User: The target is an RNA polymerase sigma-70 region 2 domain-containing protein from a Pseudonocardiales bacterium.

Target sequence: MDEPHVFGPRPLAGFLSTMCGDGADDLLVAAGRGDMVAFADFYDRTVHAVYGLLRGVLGEAGGADQAAQRVYLTLWRTAPWFDPAGVSACSVLLLAARRELVKPLRAILAK

Starting nanobody, numbered sequentially: QVQLVESVGGLVQPGDSLRLSCAASGPTFSIYSMAWFRQVPGKEREFVSHINPLQFAHYADSVEGRFTISRDSAKRTVYLQMNTLAPEDTAAYYCAAIRMLGGPRSRRFRVVSWGQGTLVTVSS

A model of the two together, with the target as the first chain:
Amino acid sequence: MDEPHVFGPRPLAGFLSTMCGDGADDLLVAAGRGDMVAFADFYDRTVHAVYGLLRGVLGEAGGADQAAQRVYLTLWRTAPWFDPAGVSACSVLLLAARRELVKPLRAILAK
Amino acid sequence: QVQLVESVGGLVQPGDSLRLSCAASGPTFSIYSMAWFRQVPGKEREFVSHINPLQFAHYADSVEGRFTISRDSAKRTVYLQMNTLAPEDTAAYYCAAIRMLGGPRSRRFRVVSWGQGTLVTVSS
């Protein structure tokens, strides 16, 4: 019983492997302590995958670059509360990206 | 697809300053790191500087302290301010959009798009 949906188990595992590499948790922990260079490293490693996800759903005119900026602003603001023992940095990043996608989808469906 | 257009370079004297700009077109400027490279004829292009969208910059040792990279997201433009120019800075300068494969201090990257290049000549 598989849903033919964007975030199915197999594509998600491959996507997460592409999106983040080793050390993403440590970078986000350091960012939560104010390390801007660690956050810039985290951004550089992940932004193209995040943008690709957002662009794939929102389309060319859907503001995927602004959505990506909001995702990273959210991660920066919430990084002090990040606990890698509970959840990975990549999972937090994916959830923030998903949040940006839900708003436009709900608006479309409400019509 | 990012298209990059550099400003006209110039002929200057040792000790002079020159500012290059690079206008980017296309939808992805806001997420790419931007870089400058330079090339002397017959040699490989060498890294000069890059800056990511969070404004973190890195420089080749040979230009650090003399060159400053900056970017303006509203104008979709990256700049290279070159101070205290010397004859060894004579080269074709290329703007590039790059994808970093490590952090902002890393030298691991992939060039996504190149500008056409602009010549800077520092007379001896």
């Amino acid at each position: 019983m598989d849903e033919p949906h964007v975030f199915g188990p197999r594509p998600l595992a491959g996507f997460l492997s592409t999106m983040c590499g080793d050390g993403a948790d440590d970078l986000l922990v350091a960012a939560g302590r104010g390390d801007m260079v660690a956050f810039a490293d985290f951004y550089d490693r992940t932004v193209h995958a995040v943008y690709g996800l957002l662009r794939g759903v929102l389309g060319e005119a859907g503001g995927a670059d602004q959505a990506a900026q909001r995702v990273y602003l959210t991660l920066w603001r919430t990084a002090p509360w990040f606990d890698p023992a509970g959840v990975s940095a990549c999972s937090v990043l994916l959830l923030a990206a998903r949040r940006e996608l839900v708003k436009p989808l709900r608006a479309i469906l409400a019509k | 697809q990012v298209q990059l257009v550099e400003s006209v370079g110039g002929l200057v004297q040792p000790g002079d300053s020159l500012r290059l700009s690079c206008a980017a077109s296309g939808p992805t400027f806001s997420i790419y790191s931007m870089a400058w490279f330079r090339q002397v004829p017959g040699k490989e292009r060498e890294f000069v500087s890059h800056i990511n969208p969070l404004q973190f910059a890195h420089y080749a040792d040979s230009v650090e302290g003399r060159f400053t990279i900056s970017r303006d997201s509203a104008k979709r433009t990256v700049y290279l301010q070159m101070n205290t120019l010397a004859p060894e800075d004579t080269a074709a300068y290329y703007c590039a959009a790059i994808r970093m494969l490590g952090g902002p201090r890393s030298r691991r990257f992939r060039v996504v798009s190149w500008g056409q290049g602009t010549l800077v000549t520092v007379s001896s």

Expert: All structures and binding effects here are computed rather than measured, and may be mistaken.

User: The first candidate carries Y32→L, P53→M and F56→M. Binder Y32 rests against target H48, P53 against Y43, and F56 against M36, V37 and A40. Is this favourable or unfavourable for binding?

Expert: Neither; the prediction looks neutral, so the parent sequence stays. L32 only grazes target H48, M53 adds A68 and Q69, and M56 trades V37 for Y43. Gains and losses may cancel.

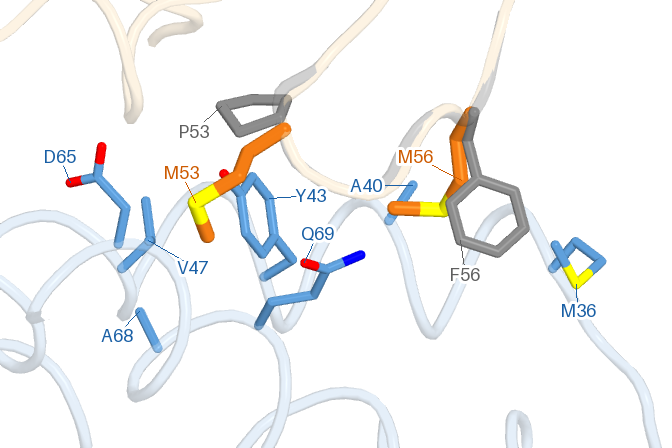
F56→M and P53→M near target M36, Y43 and Q69, with old side chains gray, new ones orange and target residues blue. Only one of the repeated predictions is pictured each time, with dashes for its possible hydrogen bonds; the text goes by what most predictions agree on, which may be fewer bonds.

User: In CDR3, R99 leans on target H48, and G103's backbone hydrogen-bonds to target D41. True or false: R99→S with G103→S would favour binding.

Expert: False; the pair is predicted to disfavour it. No reliable pose emerges, though serine may be too short to cover target H48.

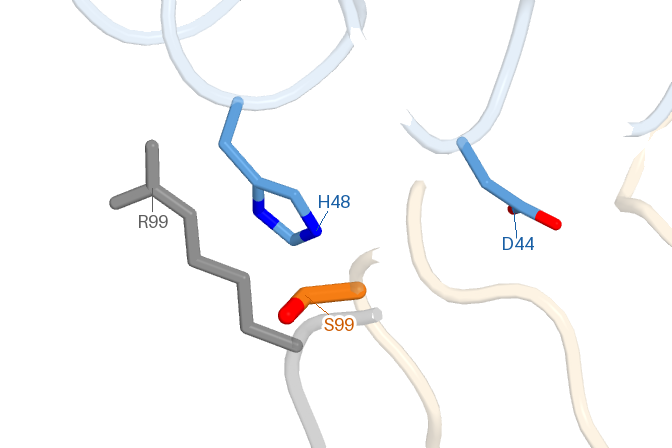
R99→S beside target D44 and H48.

User: Could L54→R, F56→L and R105→S tighten the hold? Binder L54 sits against target F39, A40 and Y43, F56 covers M36, V37 and A40, and R105 skims V37.

Expert: No, a much looser hold is predicted, with the binder's placement uncertain. Arginine's charge plausibly suits this hydrophobic patch poorly, but the substitutions are not separated.

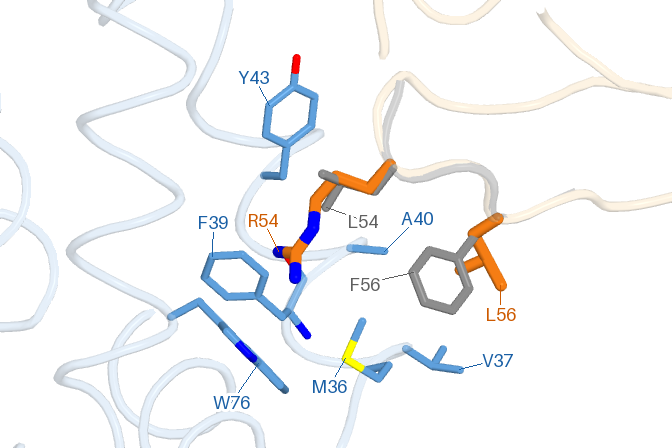
L54→R and F56→L near target M36, F39 and Y43.

User: Are I31→A, I98→A and R99→E harmful or helpful? Binder I31 contacts target V47 and Y51, I98 has no lasting contact, and R99 meets H48.

Expert: Very harmful, the predictions suggest, and no dependable pose results. Alanine may give up hydrophobic packing, while glutamate could be repelled by target D44.

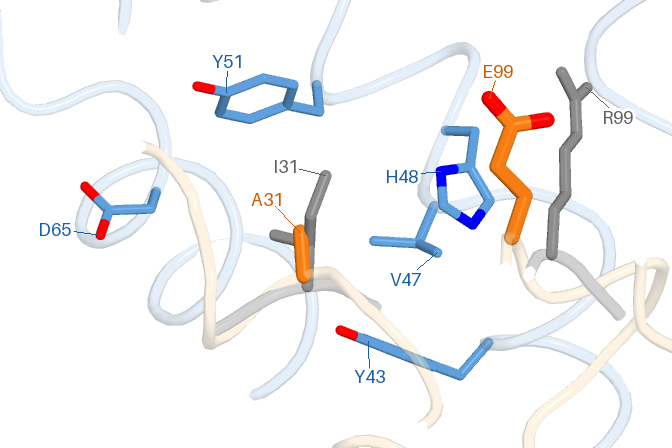
I31→A and R99→E near target V47, H48 and Y51.

User: Are S33→P, R99→I and P104→N favourable or unfavourable? Binder S33 brushes target D44, R99 touches H48, and P104 lies against A40 and D41.

Expert: Favourable in the prediction, making this the parent sequence. The binder shifts: P33 still brushes target D44, I99 keeps H48, and N104 hydrogen-bonds to D44 and, through its backbone, D41. Binder I31 and Y32 also gain hydrogen bonds. Asparagine offers donors that proline lacks, which may suit these acids, though credit is shared.

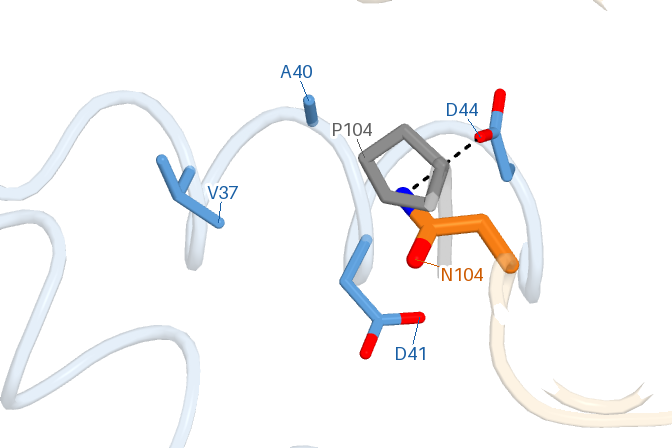
P104→N beside target D41 and D44.

User: Binder T28 rests on target Y51, and I99 on H48. True or false: T28→L with I99→N would favour binding.

Expert: False; predicted binding weakens. L28 keeps target Y51 and N99 hydrogen-bonds to H48, but the pose moves and binder N104 loses D44. The new bond may not repay that loss.

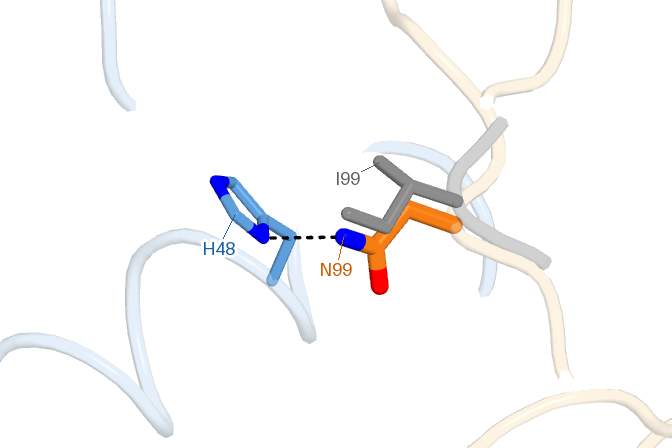
I99→N beside target H48.

User: Could T28→G and G103→W give a tighter hold? Binder T28 contacts target Y51, while G103 now only grazes D41 and R45.

Expert: Yes, a tighter hold is predicted, and both carry forward. In a shifted pose, G28's backbone hydrogen-bonds to target Y51 and D65, and W103 spreads over a patch including C20, A24, L27 and R45. Binder Y32 moves from target H48 to Y51. Glycine may allow a closer approach while tryptophan buries more surface.

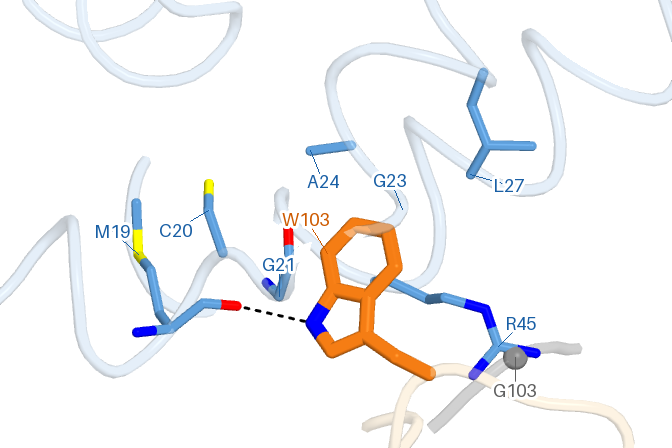
G103→W near target C20, A24, L27 and R45.

User: Are L54→E and W103→Y harmful or helpful? Binder L54 covers target F39, A40 and Y43, and W103 the patch around A24.

Expert: Very harmful, apparently, as modelling finds no settled pose. Burying glutamate against hydrophobic residues is probably costly; tyrosine's share is unclear.

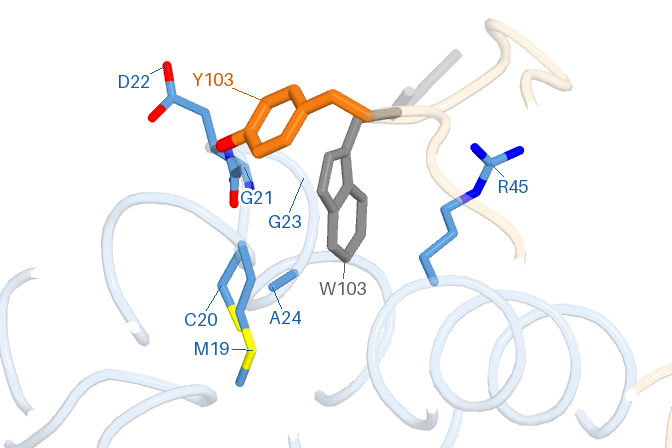
W103→Y near target C20, A24 and R45.

User: Are L54→P, F56→R and L101→F favourable or unfavourable? Binder L54 and F56 cover the target's patch from M36 to Y43, and L101 skims R45.

Expert: Strongly unfavourable in the prediction, with no trustworthy placement. Proline may distort CDR2, and arginine puts charge on a largely nonpolar surface.

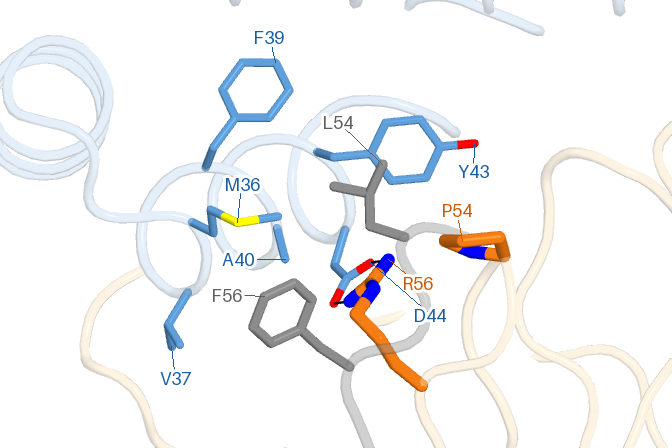
F56→R and L54→P near target M36, V37 and F39.

User: Binder I99 lies against target H48. True or false: I99→H alone would favour binding.

Expert: False; a large loss is predicted. H99 hardly reaches target D44 or H48, the pose shifts, and binder N52 loses its hydrogen bond to D44. A flat, polar ring seems to fit here less well than isoleucine.

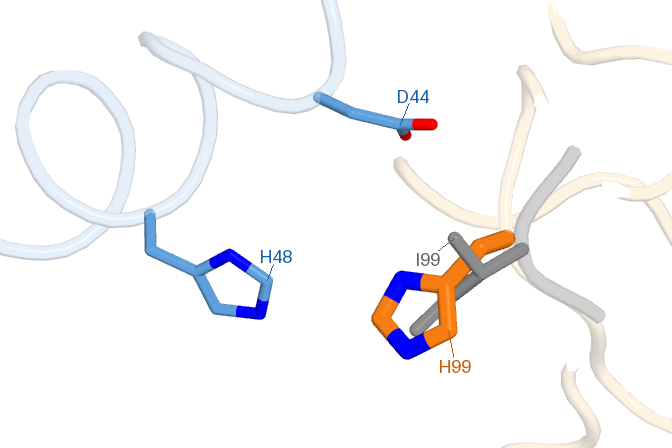
I99→H beside target D44 and H48.

User: Could G28→L and I31→K tighten the hold? Their backbones hydrogen-bond to the target, G28 to Y51 and D65 and I31 to Y43, while I31 also contacts Y51, D65 and A68.

Expert: No, the expected hold is much looser, and the pose is unresolved. Leucine may obstruct CDR1's close approach, and lysine may be a poor replacement for compact hydrophobic packing.

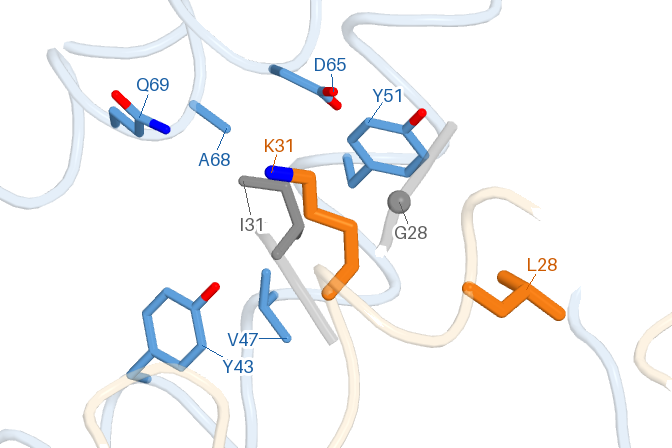
I31→K and G28→L near target Y43, Y51 and D65.

User: Are P53→I, F56→L and G102→A harmful or helpful? Binder P53 touches target Y43, F56 covers M36, V37 and A40, and G102's backbone hydrogen-bonds to R45.

Expert: Very harmful, by prediction. I53 keeps target Y43, but L56 misses M36 and A102 loses R45. Binder L54 also leaves target Y43, and W103 leaves L27. These scattered losses probably add up.

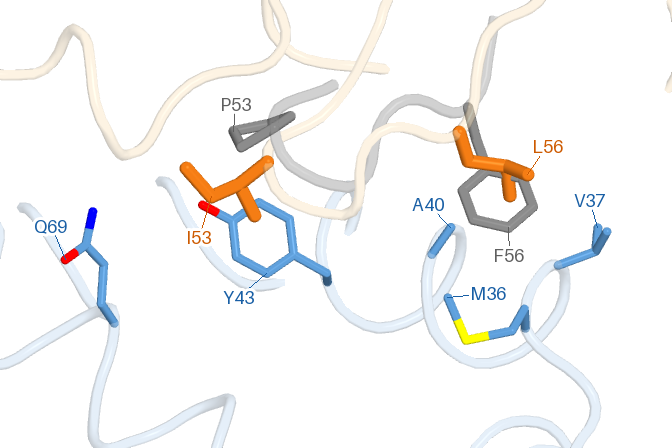
F56→L and P53→I near target M36, V37 and Y43.

User: Is L54→Y alone favourable or unfavourable, given L54's contacts with target F39, A40 and Y43?

Expert: Unfavourable in the model. Y54 keeps target F39 and Y43 but misses A40, and binder G102 loses its bond to R45. The site seems to need leucine's shape, which extra bulk cannot replace.

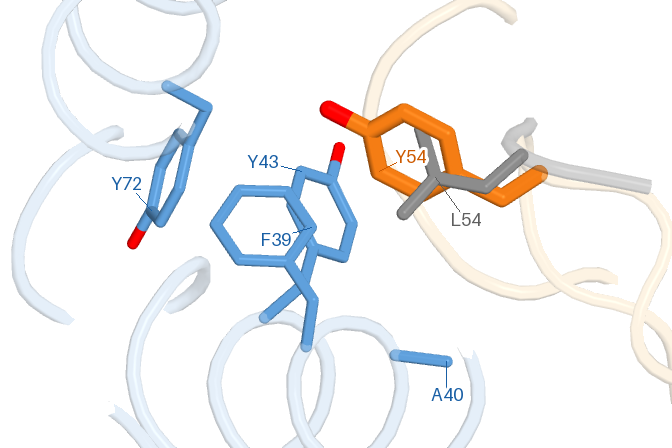
L54→Y near target F39, A40 and Y43.

User: Binder M100 rests against target D44. True or false: M100→F would favour binding.

Expert: True, as predicted, so F100 joins the parent sequence. It still touches target D44. Binder R107 gains a salt bridge to target D41, although it nears the like-charged R45, and R110 loses a hydrogen bond to H48. The benefit may come indirectly, through CDR3's shape.

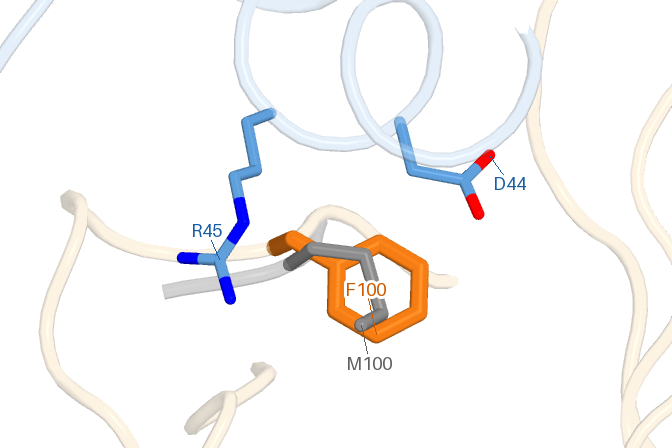
M100→F beside target D44 and R45.

User: Could S30→D and F100→M give a tighter hold? Binder S30 skims target Y43, D65 and Q69, and F100 contacts D44.

Expert: No, a far looser hold is predicted, without a credible pose. Earlier designs dock with M100, so suspicion falls mainly on repulsion between binder D30 and target D65.

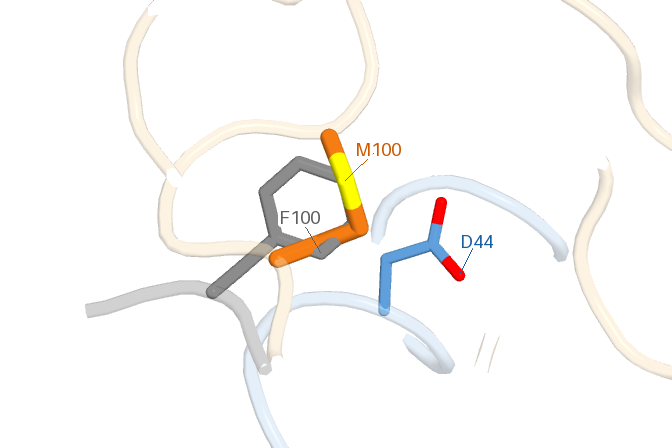
F100→M beside target D44.

User: Are F100→M, G102→K and W103→G harmful or helpful? Binder F100 touches target D44, G102's backbone bonds to R45, and W103 covers the A24 patch and hydrogen-bonds to M19's backbone.

Expert: Helpful, the predictions suggest, and all three carry forward. M100 keeps target D44, while K102 and G103 make only glancing contact. The pose shifts and binder R107's salt bridge goes, but N104 regains its hydrogen bonds to target D41 and D44. Those may outweigh the tryptophan's packing, though the contacts do not fully explain the gain.

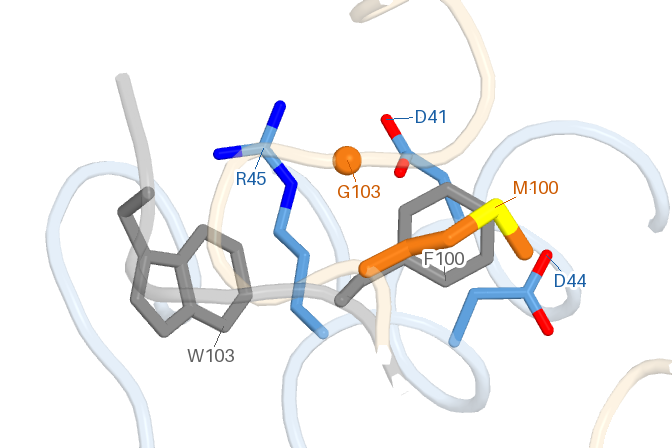
W103→G and F100→M near target D41, D44 and R45.

User: Are G28→K, M100→F and R110→Y favourable or unfavourable? Binder G28's backbone hydrogen-bonds to target Y51, M100 touches D44, and R110 brushes M1 and H48.

Expert: Strongly unfavourable in the prediction. K28 rests on target Y51 without that bond, F100 keeps D44, and Y110 reaches V6. As the pose shifts, binder P27 leaves target R55 and Y32 leaves Y51. A side chain at 28 may displace CDR1, and phenylalanine's earlier benefit may depend on the surrounding loop.

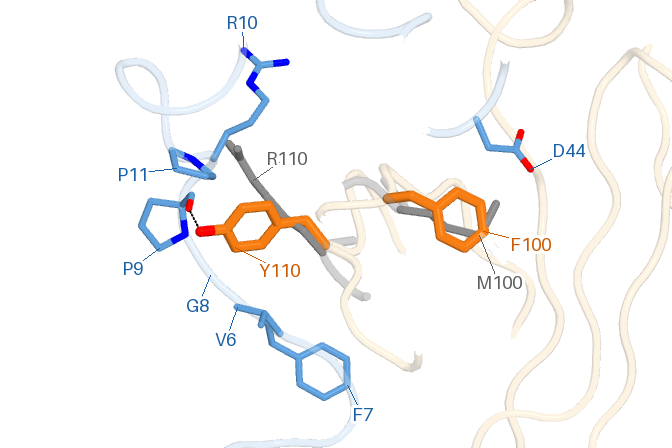
R110→Y and M100→F near target V6 and D44.

User: Which design is best overall, and what does this target want?

Expert: The best carries T28→G, S33→P, R99→I, G102→K and P104→N. It is predicted to bind far better than the start, with a confidently modelled interface.

Its sequence: QVQLVESVGGLVQPGDSLRLSCAASGPGFSIYPMAWFRQVPGKEREFVSHINPLQFAHYADSVEGRFTISRDSAKRTVYLQMNTLAPEDTAAYYCAAIIMLKGNRSRRFRVVSWGQGTLVTVSS

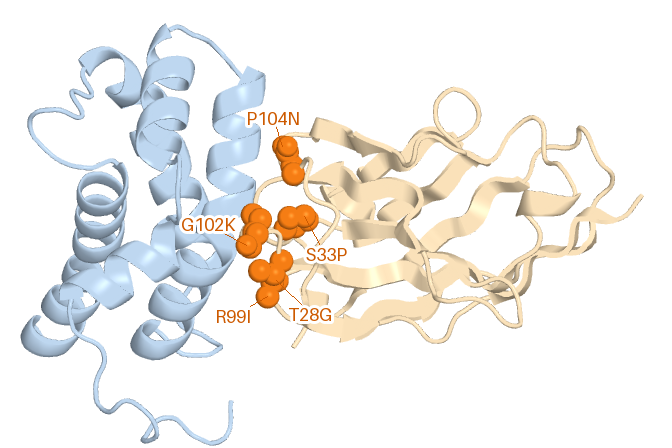
The whole final complex, target pale blue and binder pale orange, with side chains that differ from the start as orange spheres.

The predictions favour a hydrophobic CDR2, with binder P53, L54 and F56 covering target M36, V37, F39, A40 and Y43. Leucine at 54 fares best, while methionines at 53 and 56 appear tolerable. In CDR1 they favour glycine at 28, its backbone bonding to target Y51, with hydrophobic I31 and aromatic Y32 against that ring and P27 against target R55.

Target D41 and D44 appear to want hydrogen-bond donors, supplied by binder N104 and, for D44, N52. Isoleucine at binder 99 suits target H48, and methionine or phenylalanine at 100 can cover D44, depending on the loop. Tryptophan's extra surface at 103 proves dispensable in the models.

The predictions discourage tyrosine at binder 54 and histidine at 99. Less certainly, because these come in combinations, they also discourage charge at 31, 54 or 56, acids at 30 or 99, and bulk at 28.